# Design review: a minibinder against an Ignisphaera aggregans Mrr domain protein

The target was the restriction endonuclease type IV Mrr domain-containing protein from Ignisphaera aggregans.

Target sequence: MTTIMPNSETYLTPILQLLNRLGVEELSNIVRRAIKLISEKGVSINHVLAELLIYYYLLRQGYSYVSIEESVGIVRCDVYAVKEEFNICIEIEFYSVPQDFVLNRTKYILARHIRKLIQIAKSNIKAAVFAYPYGSIPLVPLEIMKPIDNRSKKKIVELVSSIREMLPLDNSDIDYLMKVEIHSIYIFDIDTGKIYELTPSEAEYLITLYENRVLRK

Starting binder sequence: DDDDDDEEDLIDLLLDILNAPKNDKAILEKLRKLAKLILSMAKKNGYPVKKAMKSVKKILSLIAKIKGIDSKKVPKISKSMFKKFAKSAQ

Computed backbone of the complex, before any changes:
């Protein structure tokens, strides 16, 4: 684990480097929020940098309201954004796993995605976005990335059953998974300041291609 | 308490600098104040002063790049302050 330093220069340099990469001309109080998340709440610097990167990306995409670390009903969004009547909750996934779950890493990560999707589906949020660092393979369940009409309830029941010891769910939760919308998948690169936005179809194709080359099913 | 106030002062000053118009006549003095505050906070928290001074130089350089400030003016801002701070820290 990288040592967390409470002094100001440990987070100012990487924040300023990011702002310079992005060519930000005018700043909001989001920089104040970002600094306080690191210094007061103990959020990792890389997590906050990803939130800032996505924050500015969404502003450039024309979202009229963007915030970081916002709670909307029962869900906490790493980034939350609104464009007219369309709103999204962005969850950033670095694949960190608590020590107790190292032997069940894949199952833990899957359960985390499913919990977030259910929370979003129960909230007043139109769609989810999952964001992954460059070089990572998105682990969003493929069945949930399909259009709603193309989802198999049987496959979603099987998915939920595979994680039941970590996330017990009932039939109403399965119904939420059958209808929750994924808007897109982001691949972000803090070092370049770039985001690659994939449609669910593009992300599904990429995951399938990776699985065929690496995992043989 | 005082550490929380210092951080708020740091953020206020940082944002004032970053949002300042390009022709702000006080920008160099604001940069000097920012550098002084960072070094003072580092001293209060027992952070290695020589590392803090190195970081301040980089922070000022990055801000100058963002704001379009002549990079040759940045070392002059820090020179006397580093001398004073290094003396008090030893």
């Amino acid at each position: 684990m990288t040592t967390i330093m409470p002094n100001s220069e440990t987070y100012l340099t990487p924040i300023l480097q990011l702002l310079n990469r992005l060519g930000v001309e005018e700043l909001s109080n989001i920089v104040r929020r970002a600094i306080k998340l690191i210094s007061e709440k103990g959020v990792s610097i890389n997590h906050v940098l990803a939130e800032l990167l996505i924050y500015y990306y969404l502003l450039r995409q024309g979202y009229s309201y963007v915030s970081i670390e916002e709670s909307v009903g029962i869900v906490r969004c790493d980034v939350y954004a609104v464009k007219e009547e369309f709103n999204i909750c962005i969850e950033i996934e670095f694949y960190s796993v608590p020590q107790d779950f190292v032997l069940n890493r894949t199952k833990y990560i899957l359960a985390r995605h499913i919990r977030k999707l259910i929370q979003i589906a129960k909230s007043n949020i139109k769609a989810a976005v999952f964001a992954y660092p460059y070089g990572s393979i998105p682990l969003v369940p493929l069945e949930i990335m399909k259009p709603i009409d193309n989802r198999s309830k049987k496959k979603i029941v099987e998915l939920v059953s595979s994680i039941r010891e970590m996330l017990p769910l009932d039939n109403s939760d399965i119904d939420y998974l059958m209808k929750v919308e994924i808007h897109s998948i982001y691949i972000f690169d803090i070092d370049t300041g770039k985001i690659y936005e994939l449609t669910p179809s593009e992300a599904e194709y990429l995951i399938t291609l990776y699985e065929n080359r690496v995992l043989r099913k | 308490d005082d550490d929380d106030d210092d951080e708020e002062d740091l953020i206020d000053l940082l944002l004032d600098i970053l949002n300042a118009p390009k022709n702000d006549k006080a920008i160099l003095e604001k940069l000097r104040k920012l550098a002084k505050l960072i070094l003072s906070m580092a001293k209060k928290n027992g952070y290695p002063v020589k590392k803090a001074m190195k970081s301040v130089k980089k922070i000022l350089s990055l801000i100058a790049k963002i704001k379009g400030i002549d990079s040759k003016k940045v070392p002059k801002i820090s020179k006397s302050m580093f001398k004073k701070f290094a003396k008090s820290a030893q």

All structures and binding effects described here came from computation, not from measurement.

## Glutamate 7 to phenylalanine and isoleucine 38 to tyrosine

The first candidate made two edits. Binder Glu7, in helix 1, had hydrogen-bonded to target Tyr11 and Ser39 while lying near the similarly charged Glu40. Binder Ile38, in helix 2, had only grazed target Ser8, Glu9 and Leu12.

With both edits swapped in, the design ended up a stronger predicted binder and became the parent, the basis for further edits. Phe7 rested against target Ile4, Ile35 and Ser39, while binder Tyr38, Met41 and Asn45 gathered around target Met5. Binder Tyr47 shifted from target Asn7 to Pro6, and binder Leu10 and Ile59 loosened from target Leu12 and Glu9, respectively. Better burial of hydrophobic surface probably helped, although this candidate could not divide the credit between the edits.

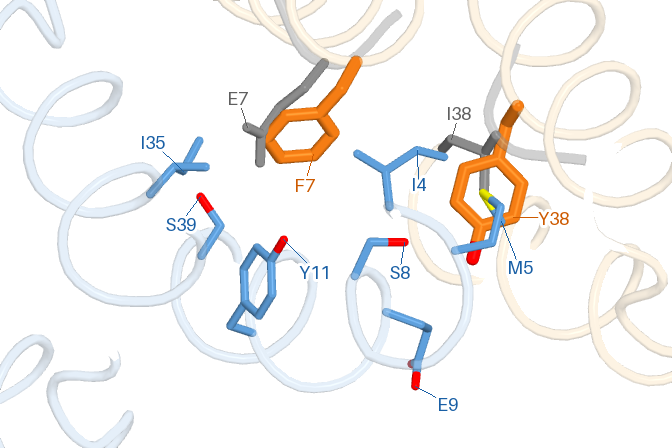
Glutamate 7 to phenylalanine and isoleucine 38 to tyrosine, with old side chains gray, new ones orange, and target residues including Ile4, Met5, Ile35 and Ser39 blue. Each close-up shows one of several predicted models, with close polar atoms joined by dashes; the discussion ignores those that don't recur across predictions.

## Leucine 14 to histidine

Binder Leu14, in helix 1, had lightly touched target Leu12, Leu16 and Ile35. In the computational screen, histidine here was predicted to weaken binding sharply, and the parent was kept. No reliable bound arrangement emerged. A polar ring was probably a poor fit among these hydrophobic side chains.

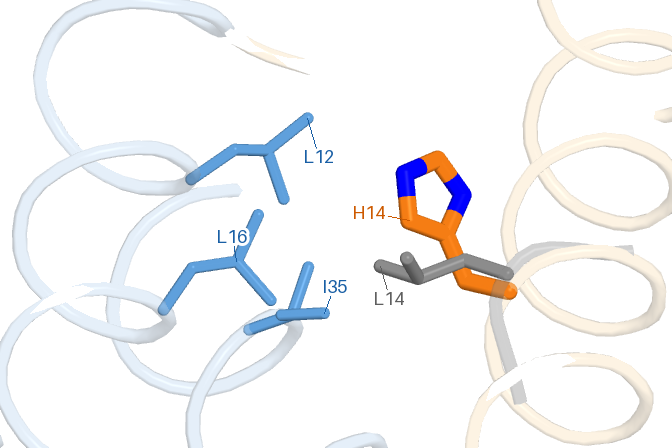
Leucine 14 to histidine, overlaid on the parent's pose, with target Leu12, Leu16 and Ile35.

## Lysine 67 to glutamate

Binder Lys67, in helix 3, had made no lasting contact with the target. In this binder, reversing its charge reduced predicted binding, so the edit was dropped. Glu67 found no steady partner either, and binder Ile63 lost contact with target Leu16, which suggested an indirect effect on how helix 3 sat.

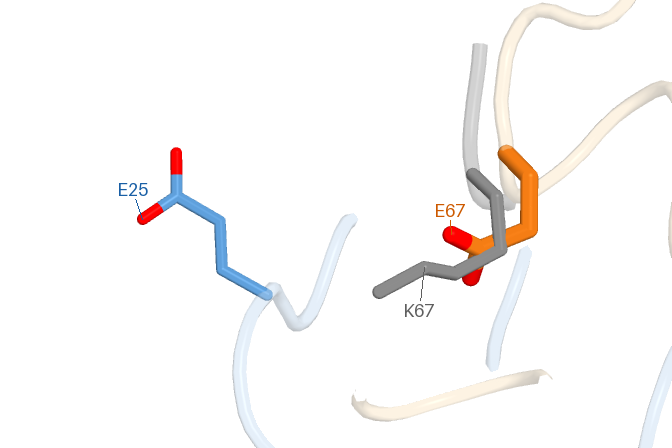
Lysine 67 to glutamate, with target Glu25.

## Lysine 58 to tyrosine

Binder Lys58, also in helix 3, had leaned on target Thr13. As modelled, tyrosine was a loss for binding, and the parent stood. Tyr58 kept that contact and added a hydrogen bond to target Gln17, but binder Phe7 came away from target Ser39, and binder Asn45 from target Met5. Accommodating the ring may have cost more elsewhere than the new bond returned.

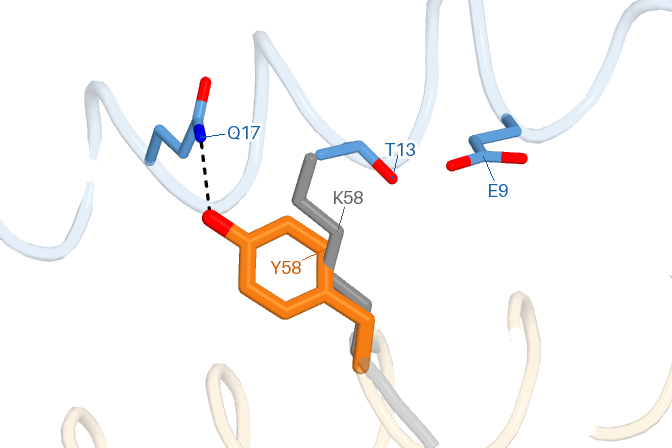
Lysine 58 to tyrosine, with target Glu9, Thr13 and Gln17.

## Isoleucine 11 to tryptophan and lysine 65 to leucine

Binder Ile11, in helix 1, had nestled against target Arg32 and Ile35, while binder Lys65, in helix 3, had brushed target Asn20. Carrying both edits, the candidate was expected to bind far more weakly than the parent and was set aside. It could not be placed on the target with confidence. Crowding by tryptophan at a close-fitting position was a plausible cause, but neither edit was tested alone.

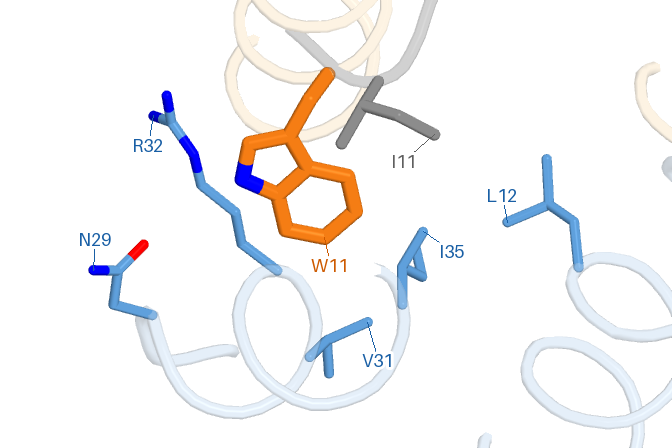
Isoleucine 11 to tryptophan, with target Leu12, Asn29, Val31, Arg32 and Ile35.

## Aspartate 4 to glutamate and aspartate 12 to proline

Both edits lay in helix 1. Binder Asp4 had skimmed target Met1 and Thr2, and binder Asp12 had formed a salt bridge with target Arg32. This candidate's predicted engagement with the target faded severely, leaving the parent in place. The model gave no dependable complex. Proline was the likelier cause, since it cannot form the salt bridge and tends to disrupt helices.

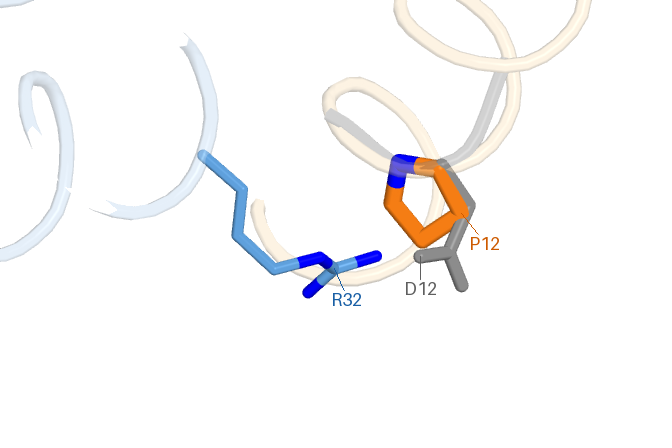
Aspartate 12 to proline, with target Arg32.

## Phenylalanine 7 to glutamine

The parent's Phe7 had covered target Ile4, Ile35 and Ser39. With glutamine swapped in, the design ended up a weaker predicted binder, so phenylalanine stayed. Gln7 hydrogen-bonded to target Ser39 but gave up the contacts with both isoleucines. Like the original glutamate, it offered polar bonding to a patch that appeared to prefer a hydrophobic ring.

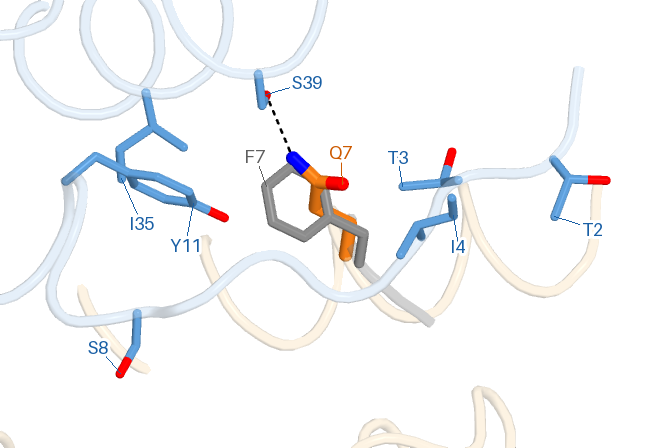
Phenylalanine 7 to glutamine, with target residues including Ile4, Tyr11, Ile35 and Ser39.

## Aspartate 4 to glutamate

This candidate changed only binder Asp4, which had made glancing contact with target Met1 and Thr2. The edit was predicted to strengthen binding, and the candidate became the parent. Glu4 lay near target Glu40, a like charge, so the contacts did not explain the gain. The result did point to proline as the damaging member of the earlier pair.

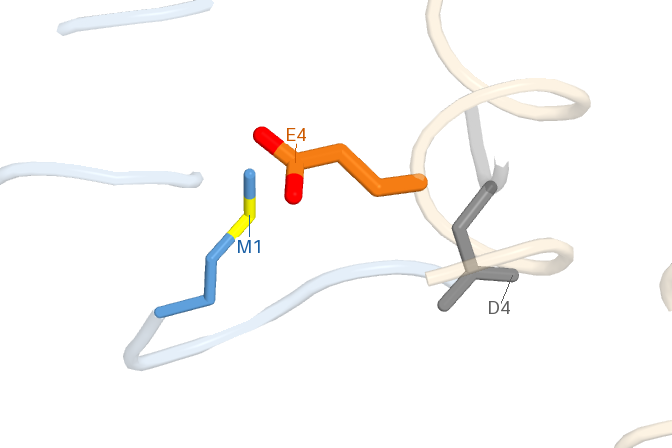
Aspartate 4 to glutamate, with the earlier binder overlaid on the new pose, beside target Met1.

## Aspartate 3 to glutamate and serine 55 to methionine

Binder Asp3, in helix 1, had just reached target Ile4, and binder Ser55, in helix 3, had sat against target Glu9. Together the edits reduced computed binding, and neither was kept. Glu3 grazed target Thr2 and Ile4, Met55 stayed on target Glu9, and binder Ile63 lost target Leu16. The longer methionine may have displaced helix 3, though the two effects were not separated.

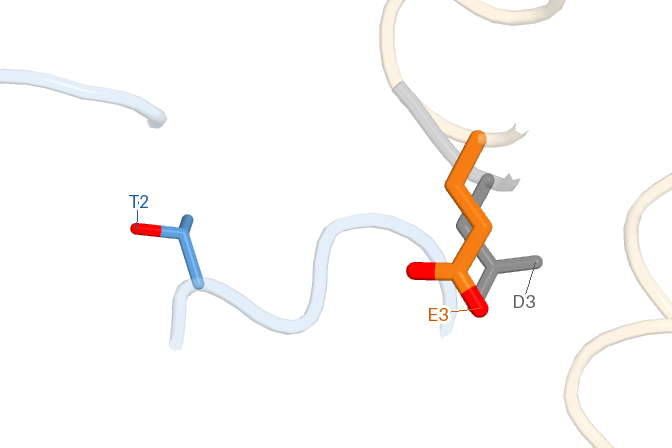
Aspartate 3 to glutamate, with target Thr2.

## Leucine 62 to alanine

Binder Leu62, in helix 3, had lain across target Thr13, Leu16 and Gln17. As modelled, alanine was a large gain for binding, and this candidate became the parent. Ala62 retained only target Leu16, but binder Ile59 regained target Glu9 and binder Phe7 reached target Ser8. The smaller side chain probably let the binder settle better as a whole, even as local contacts were lost.

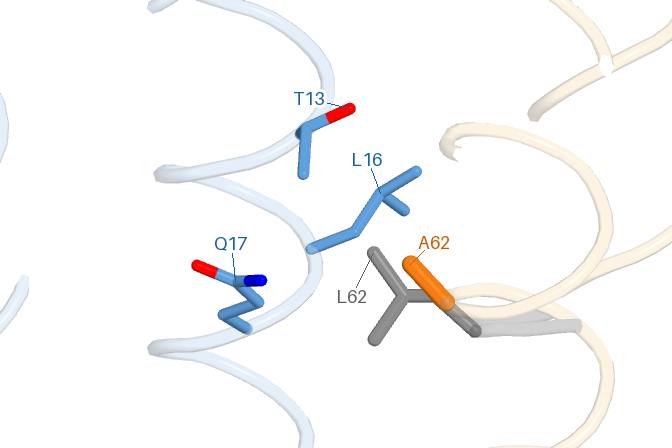
Leucine 62 to alanine, with target Thr13, Leu16 and Gln17.

## Leucine 10 to tyrosine

Binder Leu10, in helix 1, had only a faint contact with target Leu12. Carrying tyrosine, the candidate was expected to be a much weaker binder than the parent and was dropped. Tyr10 pressed against target Met5 and Leu12, and other binder residues added contacts with target Met5, Pro6 and Leu27. However, binder Phe7 left target Ser8, and binder Ile63 left target Leu16. The ring may have wedged the binder into a less favorable position despite the added contacts.

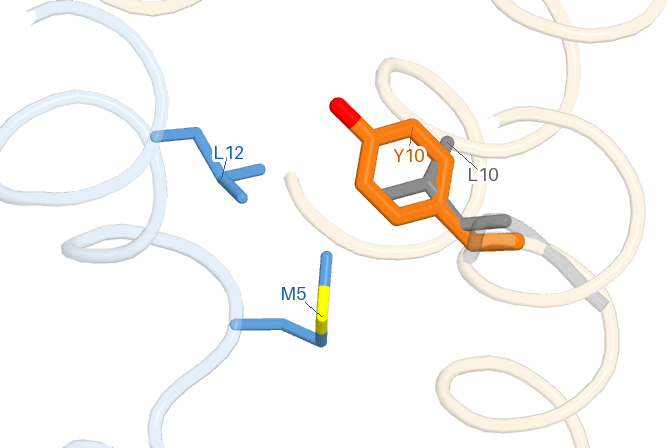
Leucine 10 to tyrosine, with target Met5 and Leu12.

## Isoleucine 63 to leucine

Binder Ile63, in helix 3, had rested on target Leu16. The leucine candidate's predicted engagement remained about steady, and the parent was retained. Leu63 made the same contact, suggesting that either hydrophobic shape served. Binder Glu4 moved away from target Glu40 without evident benefit.

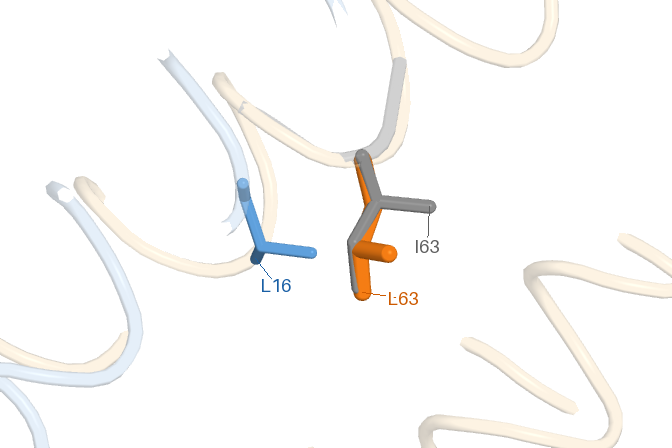
Isoleucine 63 to leucine, with target Leu16.

## Aspartate 1 to serine

Binder Asp1, in the loop at the start of the chain, had no regular partner on the target. With serine swapped in, predicted binding ended up much like the parent's, and the edit was not adopted. Ser1 was equally unengaged, which probably explained the tolerance. Binder Glu4 again drifted from target Glu40.

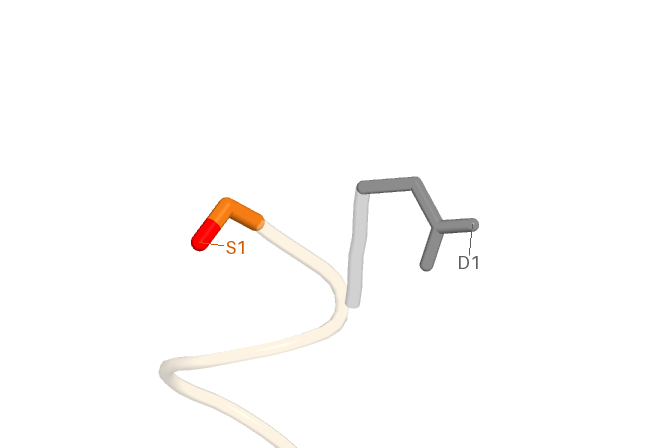
Aspartate 1 to serine, with the earlier binder overlaid on the new pose and no target residue near enough to draw.

## Asparagine 19 to glutamine

Binder Asn19, in helix 1, had brushed target Leu27 and Ser28. Glutamine was predicted to leave binding essentially unchanged, so the parent stayed. Gln19 lay more fully against target Leu27, and binder Glu4 moved off target Glu40. The extra contact at this edge apparently added little.

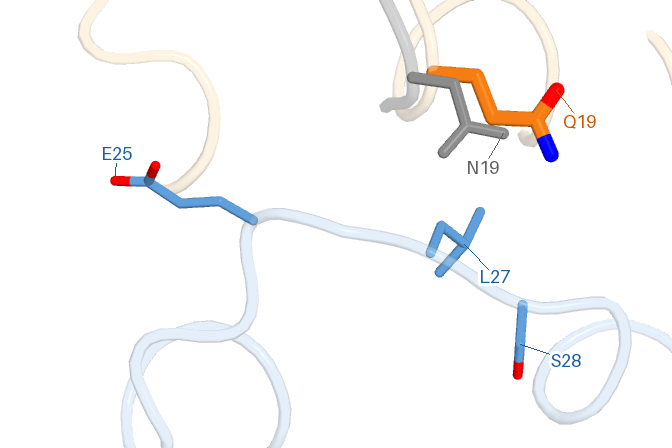
Asparagine 19 to glutamine, with target Glu25, Leu27 and Ser28.

## Leucine 15 to asparagine

Binder Leu15, in helix 1, had fitted against target Val31 and Arg32. In this binder, asparagine greatly reduced predicted binding and was rejected. Asn15 only skimmed target Leu27, Ser28 and Arg32. A new salt bridge from binder Lys22 to target Glu25 apparently could not make up for the lost hydrophobic contact.

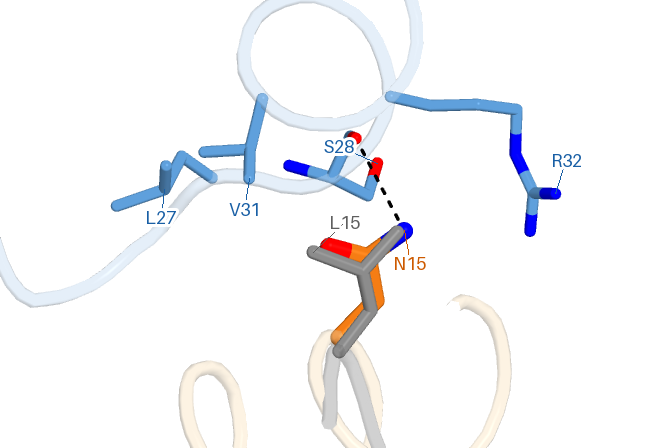
Leucine 15 to asparagine, with target Leu27, Ser28, Val31 and Arg32.

## The design with Glu4, Phe7, Tyr38 and Ala62

The best design carried aspartate 4 to glutamate, glutamate 7 to phenylalanine, isoleucine 38 to tyrosine and leucine 62 to alanine. It was predicted to bind far better than the start, with a confidently modelled interface.

Final binder sequence: DDDEDDFEDLIDLLLDILNAPKNDKAILEKLRKLAKLYLSMAKKNGYPVKKAMKSVKKILSAIAKIKGIDSKKVPKISKSMFKKFAKSAQ

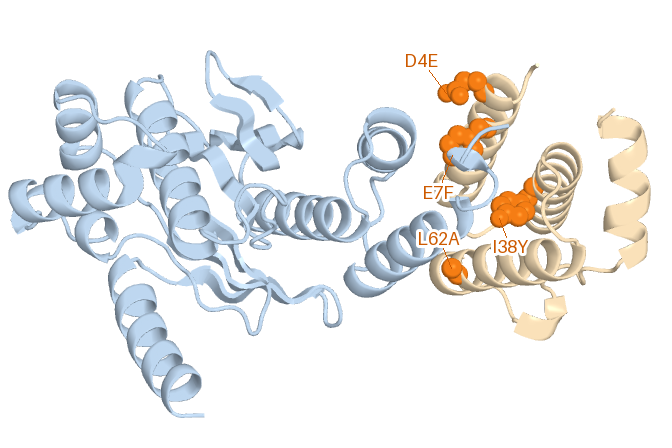
The whole final complex, with the target pale blue, the binder pale orange, and side chains that differ from the start as orange spheres.

The predictions favored a hydrophobic face on binder helix 1. Phe7 covered the target patch around Ile4, Tyr11 and Ile35, while binder Ile11, Leu14, Leu15 and Leu18 spanned target Leu16, Leu27, Val31, Arg32 and Ile35. Acidic side chains flanked this face, with binder Glu8 pairing with target Arg32 and Lys36, and binder Asp12 with the same arginine. Glutamate was preferred to aspartate at binder position 4, for no clear reason.

Binder Tyr38 and Met41 supplied bulky side chains to target Met5, though tyrosine's own contribution was never isolated, and binder Tyr47 held target Pro6. On helix 3, the predictions favored a small residue at position 62, with aliphatic residues at 63 and 66 joining it on target Leu16. Binder positions 55, 58 and 59 lay against target Glu9.

The predictions disfavored polar replacements at binder positions 7, 14 and 15, tyrosine at 10 or 58, glutamate at 67 and, by inference, proline at 12. Tryptophan at 11 and methionine at 55 remained suspects from paired edits. Overall, they favored keeping the hydrophobic face intact and leaving it room to seat, since added contacts alone did not reliably improve predicted binding.